# Reading the interface of a three-helix minibinder

The starting design is a 79-residue minibinder set against a DUF4325 domain-containing protein from Lachnospiraceae.

Target: MTIKLKSFVNDAASKTNGLKLKIKLDAALYKKENISVDFEGINKYAFPFFNHSFVLLATPYGFQEIEQIEFLNISEDGMVIYKESMENAKFISELDEKQKRDVERIVNSIFDEK

Starting design: MSFLFLERREVIREVFKDFRELLREFFENGESEEEFRDIVETFRDIREYFSESSDPSLYRLFRNYFREFLELIQEEDYQ

Modelled complex:
């Protein structure tokens, strides 16, 4: 089945739009259909979109299944952001609680303004 | 890899890959305070480099990556 993004979102850049796609993907994955997502007409891409769609589904369905989803008409920018969001999620999924706290400390220290 | 040679997409890809690799090394090497400091200072320098860039979209992408990174870490116990 092909899910055309432009029919229900105007960009691939927000958490809200990511969650809208997540709902449609979840329904299609539950039916075990071959899925294509069509990005025609989508010109803005950002991490919140992918982190609140494909990444959120990787927990219940697994990264291997989510990575089988085909993309149509996605730009190189969109593909880079998607791939980085998934690699990020895979990395985080391998961490124990102590390691997660260490990463929190590191990231907060990178942006510490005081 | 030097940031001077790469297109914007490639800079972002390499910077974030390097962050994950440095974290893996930090964990493998026993989480020393020296490595903690080295990672922080490295990415503070990269942050400053992007904040001084004439292209504000690069700094926004850098900042958004780390903000989303924290959100994923903090959501490990779903409701």
């Amino acid at each position: 089945m092909t899910i055309k993004l432009k029919s229900f979102v105007n960009d691939a850049a927000s958490k809200t739009n990511g969650l809208k796609l997540k709902i449609k993907l979840d329904a299609a994955l539950y039916k075990k259909e071959n899925i294509s997502v069509d990005f025609e007409g989508i010109n803005k891409y950002a991490f919140p979109f992918f982190n609140h769609s494909f990444v959120l589904l990787a927990t219940p369905y697994g990264f291997q299944e989510i990575e089988q989803i085909e993309f149509l008409n996605i730009s190189e920018d969109g593909m880079v952001i998607y791939k980085e969001s998934m690699e990020n999620a895979k990395f985080i999924s391998e961490l124990d609680e102590k390691q997660k706290r260490d990463v929190e400390r590191i990231v907060n220290s990178i942006f510490d303004e005081k | 890899m030097s940031f001077l040679f790469l297109e914007r997409r490639e800079v972002i890809r390499e910077v974030f890959k390097d962050f994950r690799e440095l974290l893996r090394e930090f964990f493998e090497n026993g989480e020393s305070e020296e490595e903690f400091r080295d990672i922080v200072e490295t990415f503070r320098d990269i942050r400053e480099y992007f904040s001084e860039s004439s292209d504000p979209s690069l700094y926004r992408l850098f900042r958004n990556y780390f903000r989303e990174f924290l959100e994923l870490i903090q959501e490990e116990d779903y409701q």

All structures and outcomes here are computational: a prediction, not an assay, decides how each change is judged.

The binder's three helices gather around the target's C-terminal helix, laying F19, F27, F36, F43 and F66 against a hydrophobic strip formed by target V103, I106, V107, I110 and F111. Helices 1 and 3 also meet the surface around target F47, N88, F91 and I92. Each step makes two substitutions in the running best, initially the starting design. Residues belong to the binder unless marked as the target's.

## The aromatic core

Step 1 makes F19→W and F62→K. F19 rests on target I106 and V107, and F62 on target F111. Swapped into the running best, the pair severely impairs predicted binding. W19 only grazes target E84 and N88, and K62 finds no lasting partner. Tryptophan may be too bulky for the original site, while lysine gives up an aromatic contact; either could be responsible.

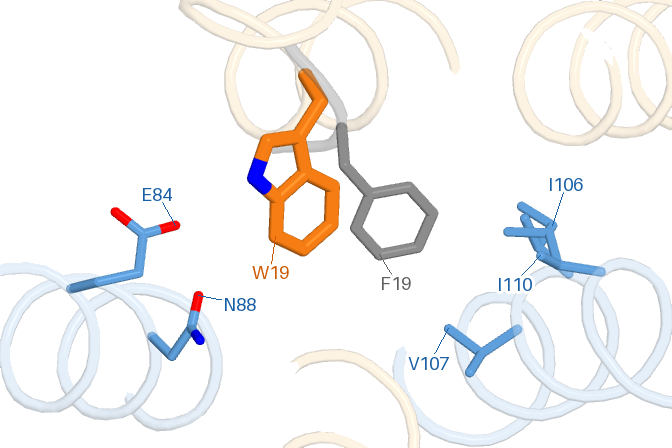
F19→W, with the old side chain in gray, the new one in orange, and target E84, N88, I106, V107 and I110 in blue. Here and below, any dashes link polar atoms that lie close in one sampled model; the text follows the consensus of the predictions, so the two can differ.

Step 2 tries E31→L and F69→P. The loop residue E31 forms a salt bridge with target K98, while F69 nestles among target N88, F91, I92 and V103. The changes leave a much weaker binder in the prediction. L31 makes no stable contact, and P69 keeps only target I92. Proline probably both empties the site and strains helix 3, though the lost salt bridge may contribute.

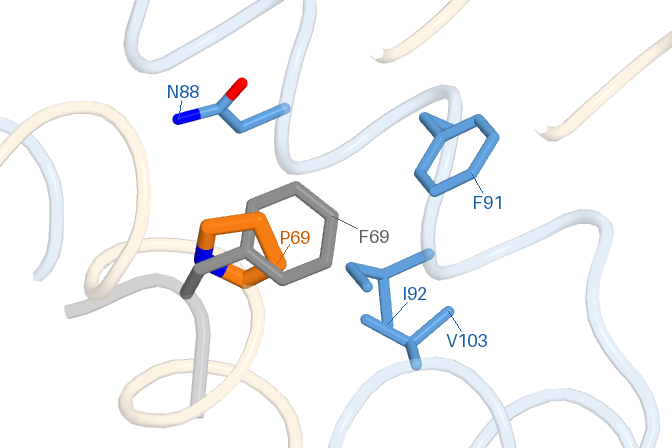
F69→P among target N88, F91, I92 and V103.

Step 3 combines F69→L, at that same site, with E68→L. E68 touches target P48 and hydrogen-bonds to target N51. With both leucines, the modelled interaction is essentially undisturbed. L68 leans on target F47, and L69 retains target I92 and V103. Unlike proline, leucine suits a helix and seems to preserve enough packing. The starting design remains the running best, since ties are not kept.

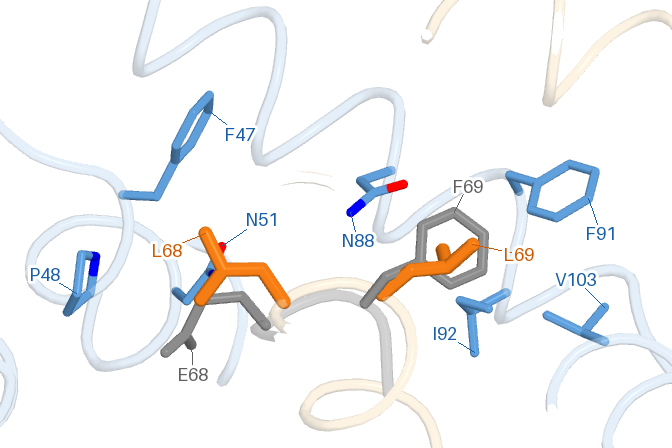
F69→L and E68→L near target F47, P48, N51, I92 and V103.

## Around target F91 and F111

Step 4 makes R24→Q and R63→K, replacing arginines that lie against target F91 and F111, respectively. Introducing them is expected to leave binding intact. Q24 only brushes its partner, while K63 still covers target F111. Lysine's long aliphatic stem can probably do the same job as arginine's.

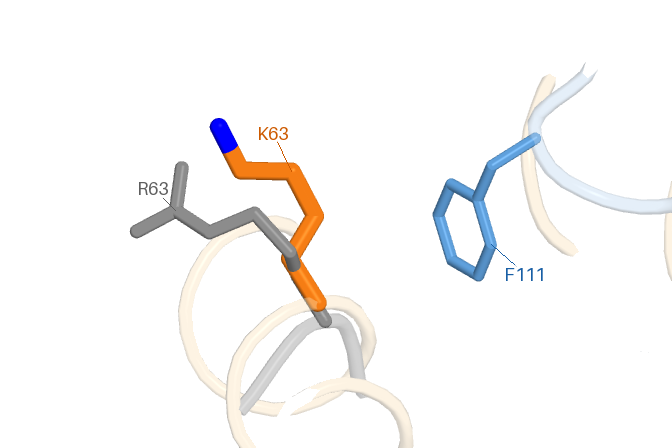
R63→K beside target F111.

Step 5 tries Y65→F and F66→L. Y65 touches target F47 and hydrogen-bonds to target N88; F66 covers target V107, I110 and F111. The model estimates that binding hardly changes. F65 contacts the same pair without the hydrogen bond, and L66 keeps target I110 and F111. The hydroxyl appears dispensable, and leucine seems adequate at position 66.

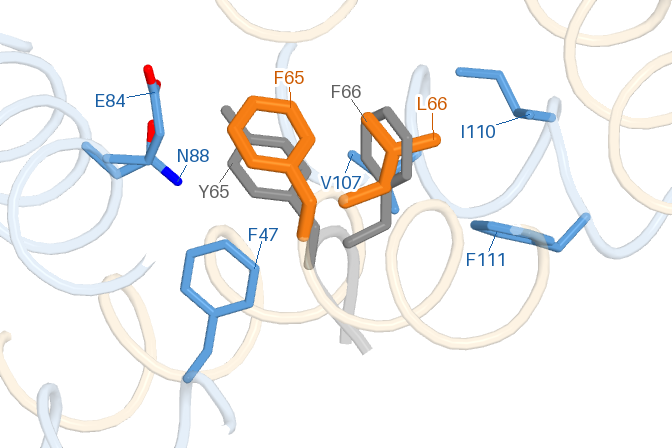
F66→L and Y65→F with target F47, N88, V107, I110 and F111.

## The binder's tail and helix 2

Step 6 makes R67→N in helix 3 and Y78→F in the tail. Neither original residue touches the target consistently. Swapped into the running best, the changes boost predicted binding, and both are carried forward. F78 settles against target V55, F63, A89, I92 and S93, with a backbone hydrogen bond to target T59, while N67 stays out of contact. Losing the hydroxyl plausibly lets the ring enter this largely nonpolar patch, although its effect is not isolated.

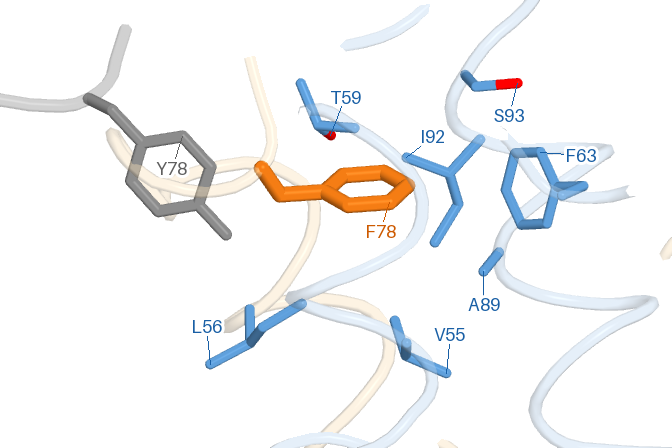
Y78→F, with the old binder laid onto the new pose, near target V55, T59, F63, A89 and I92.

Step 7 tries R44→K and R47→K in helix 2. These arginines hydrogen-bond to the backbone of target S109 and I110 and lie against target I110 and F111, respectively. The substitutions leave an about equally good binder in the model and are not kept. K44 loses its hydrogen bond, K47 keeps its own, and both retain their packing. The bond from position 44 apparently adds little.

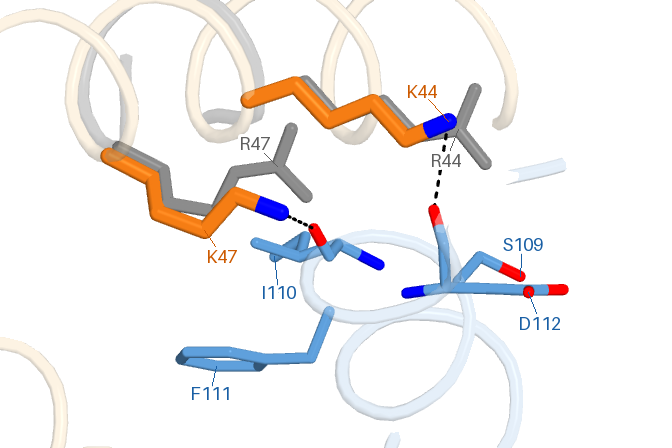
R44→K and R47→K along target S109, I110, F111 and D112.

## Helix 3 and the surface around target N51

Step 8 makes E68→D and L72→V. E68 now touches target F47 and P48 and hydrogen-bonds to target N51, while L72 sits against target V55, A89 and I92. Due to these substitutions, the predicted interaction is undermined. D68 loses the hydrogen bond, V72 reaches only target N51 and I92, and F78 slips off target V55. The shorter side chains may simply fall short of their former partners.

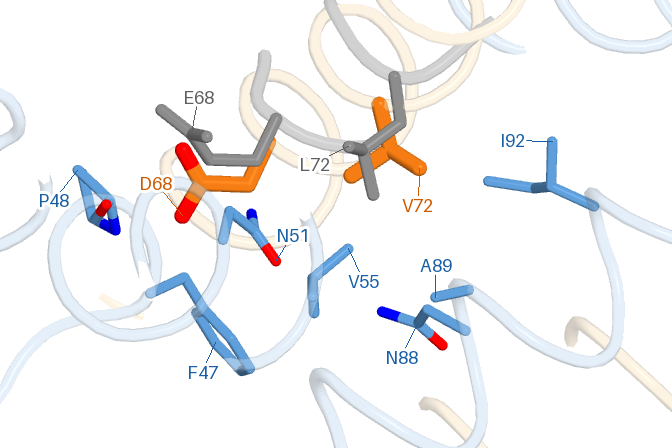
E68→D and L72→V near target F47, N51, V55, A89 and I92.

Step 9 pairs R20→Q with E68→L, again replacing the glutamate bonded to target N51. R20, in helix 1, forms a salt bridge with target E84 and lies along target E87 and F91. Introducing the pair is predicted to lower binding. Q20 keeps target F91 and hydrogen-bonds to target N88, while L68 touches target F47 and N88. Since L68 is tolerated in step 3, the missing salt bridge is the likelier cause, though the backgrounds differ.

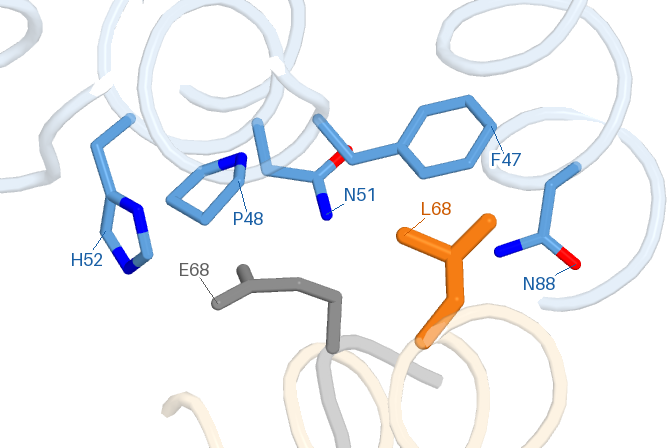
E68→L beside target F47, P48, N51 and N88.

Step 10 tries R24→K, at the contact with target F91, and L72→A, at the patch of target V55, A89 and I92. The model estimates that binding diminishes. K24 keeps its contact, but A72 scarcely reaches target I92, and F78 loses target F63 and S93. Alanine probably leaves a gap that also loosens the tail.

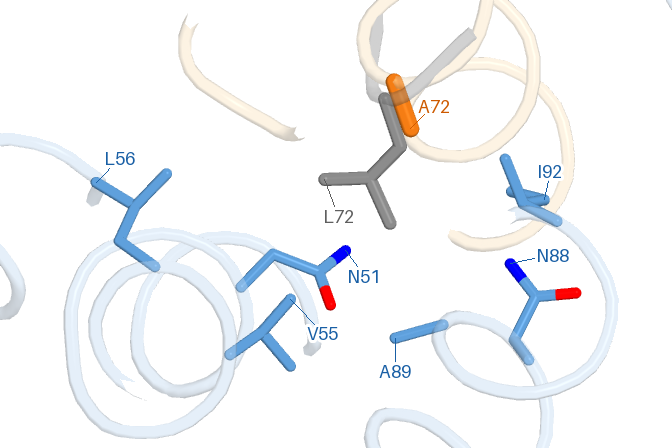
L72→A facing target N51, V55, A89 and I92.

Step 11 makes F26→Y and E68→S. F26 lies on target D102 and I106, and E68 on target F47, P48 and N51. Placed in the running best, the changes boost computed binding, and both are carried forward. Y26 keeps the same partners. S68 still touches target F47 and hydrogen-bonds to target N51, which gains a bond from E71. A small, neutral serine may give its neighbours room to settle, but the tyrosine could share the credit.

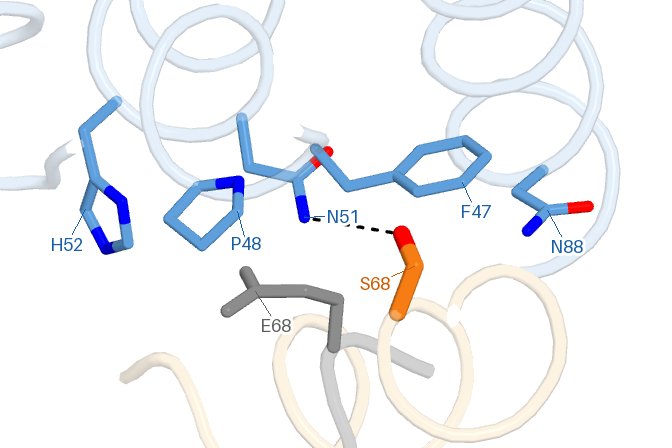
E68→S beside target F47, P48, N51 and H52.

Step 12 tries F66→V and S68→N. F66 currently covers target V107 and F111, and S68 meets target F47 and N51. The pair leaves a weaker binder in the prediction. N68 preserves serine's contacts, whereas V66 keeps only target F111. Leucine in step 5 also gives up target V107 without evident cost, so valine's smaller size and poorer fit to a helix may matter more than that contact.

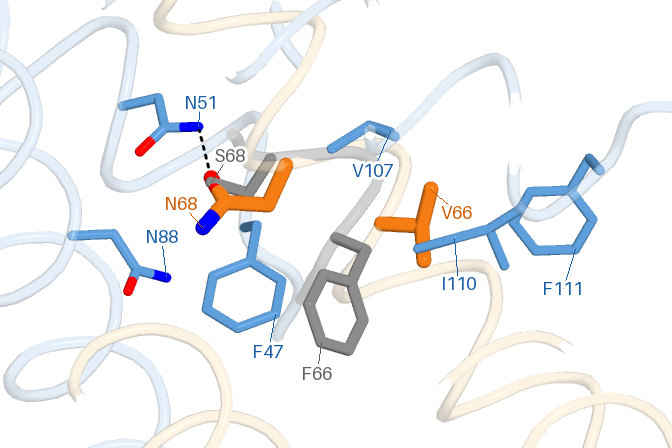
S68→N and F66→V with target F47, N51, V107 and F111.

## The target's C-terminal end and the patch around target I92

Step 13 makes R47→K and R63→L. Both arginines touch target F111, and R47 hydrogen-bonds to the backbone of target I110. Introducing the pair is expected to leave binding about as it is, and neither is kept. K47 bonds to the backbone of target I110 and F111, and L63 rests on the latter's ring. Position 63 seems to need a packing surface more than a charge.

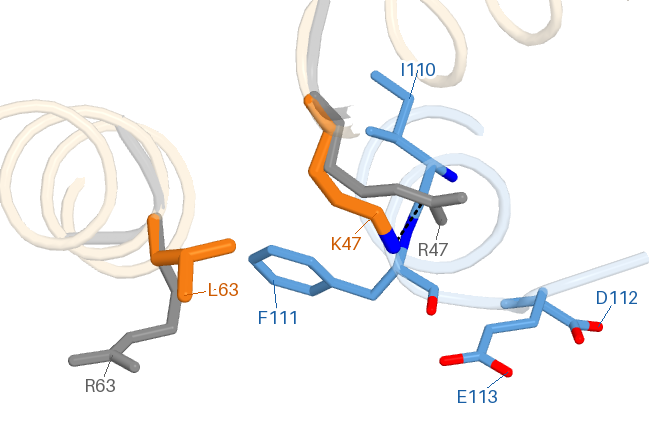
R47→K and R63→L near target I110, F111, D112 and E113.

Step 14 tries Y65→F and L72→F. Y65 now touches target F47 and E84, while L72 meets target N51, N88, A89 and I92. Due to these substitutions, the modelled interaction is reinforced, and both are carried forward. F65 lies on target F47 and N88, and F72 adds target V55 to leucine's contacts. Fuller packing at position 72 is the likely reason: both designs that shrink it fare worse, and the earlier design containing F65 only ties.

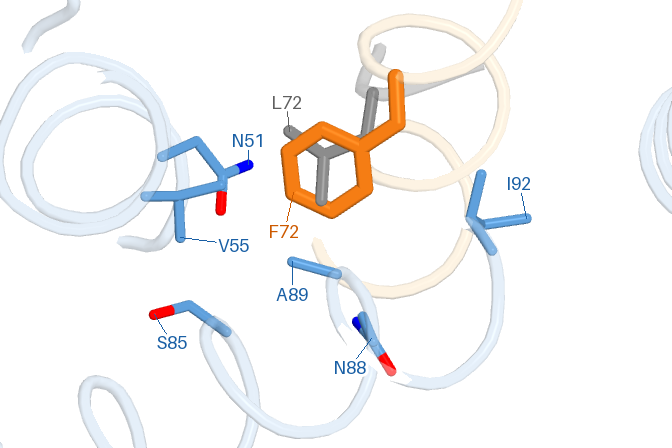
L72→F among target N51, V55, N88, A89 and I92.

## Around target F47, S109 and E84

Step 15 makes F16→Y and N64→I. F16 sits against target F47 and E84, and N64 against target F47 and P48. The model estimates that binding diminishes sharply. It cannot place this binder with confidence, so there are no reliable contacts to explain the loss or assign it to either substitution.

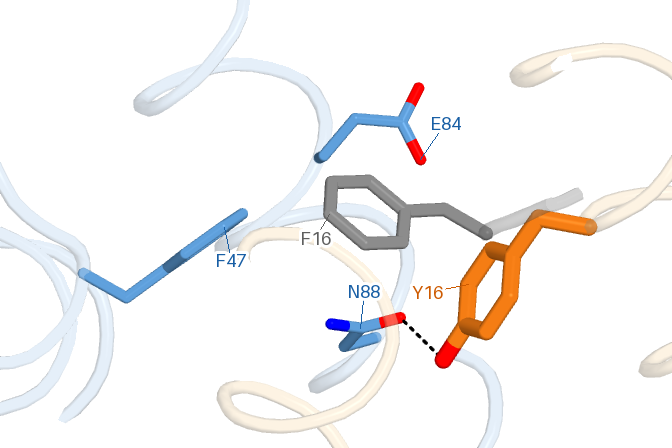
F16→Y with target F47, E84 and N88.

Step 16 tries R44→K and S51→K. R44 bonds to the backbone of target S109 and touches target I110, while S51 has no regular partner. Swapped into the running best, the changes do not appreciably alter predicted binding and are not kept. K44 retains only the packing, as in step 7, and K51 stays clear of the target, which probably explains why its charge matters little.

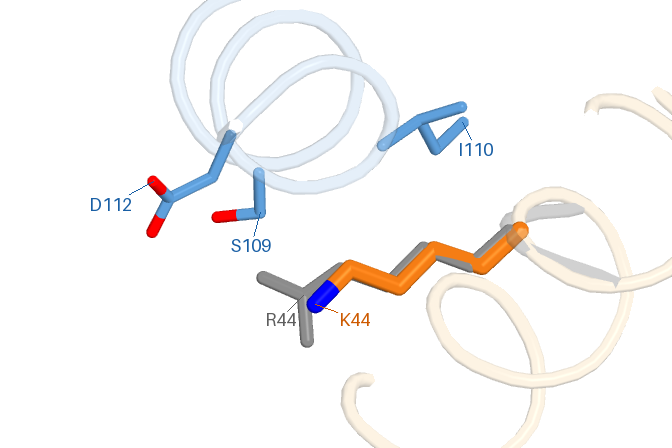
R44→K beside target S109, I110 and D112.

Step 17 makes R20→F and E71→D. R20 pairs with target E84, hydrogen-bonds to target N88 and lies along target E87 and F91; E71 hydrogen-bonds to target N51. The substitutions leave a far weaker binder in the prediction. F20 touches target E87, N88 and F91 but makes neither polar bond, and D71 falls out of contact. Packing alone apparently cannot make up for the polar links lost at the two sites.

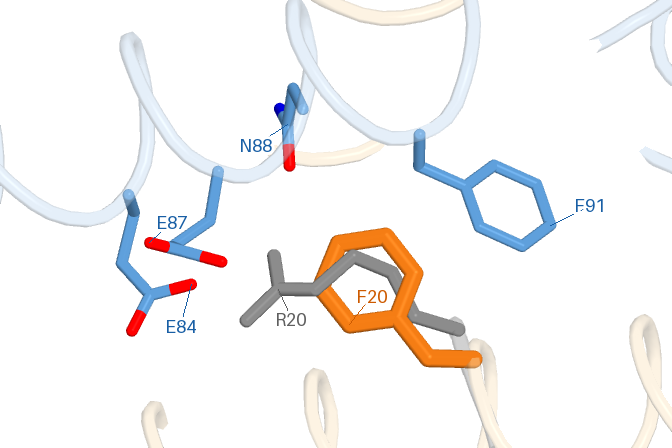
R20→F against target E84, E87, N88 and F91.

## What the target wants from a binder

The overall best is the design from step 14, carrying F26→Y, Y65→F, R67→N, E68→S, L72→F and Y78→F. It is predicted to bind far better than the starting design, with a confidently modelled interface.

Final design: MSFLFLERREVIREVFKDFRELLREYFENGESEEEFRDIVETFRDIREYFSESSDPSLYRLFRNFFNSFLEFIQEEDFQ

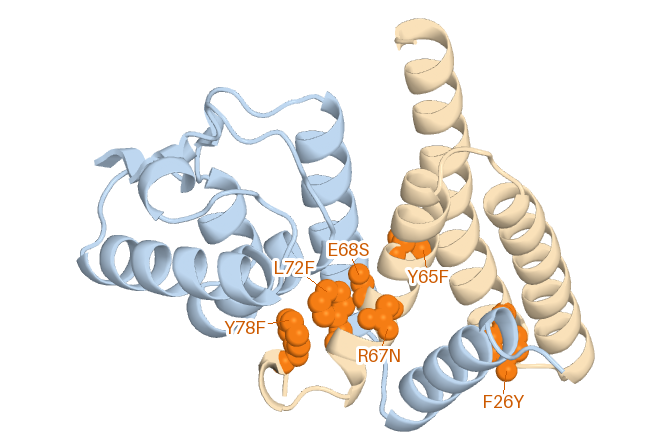
The final complex, with the target in pale blue, the binder in pale orange and the side chains that differ from the start as orange spheres.

The predictions favor broad hydrophobic coverage of the target's C-terminal helix, supplied by residues including F19, F27, F62, F66 and F69. Leucine appears acceptable at positions 66 and 69. They also favor large nonpolar side chains near target V55: F72 spans from there to target I92, and F78 ends up against target N51, H52, V55 and L56.

Around this packing, the favored polar contacts are R20 with target E84 and N88, S68 and E71 with target N51, and Y26 with target D102. Positions 44 and 47 tolerate lysine, and position 63 accepts lysine or leucine.

The predictions argue against shrinking position 72, placing proline at 69 or valine at 66, and replacing R20. They also disfavor W19 with K62, and Y16 with I64. Because the substitutions come in pairs, each preference at a single position remains an inference.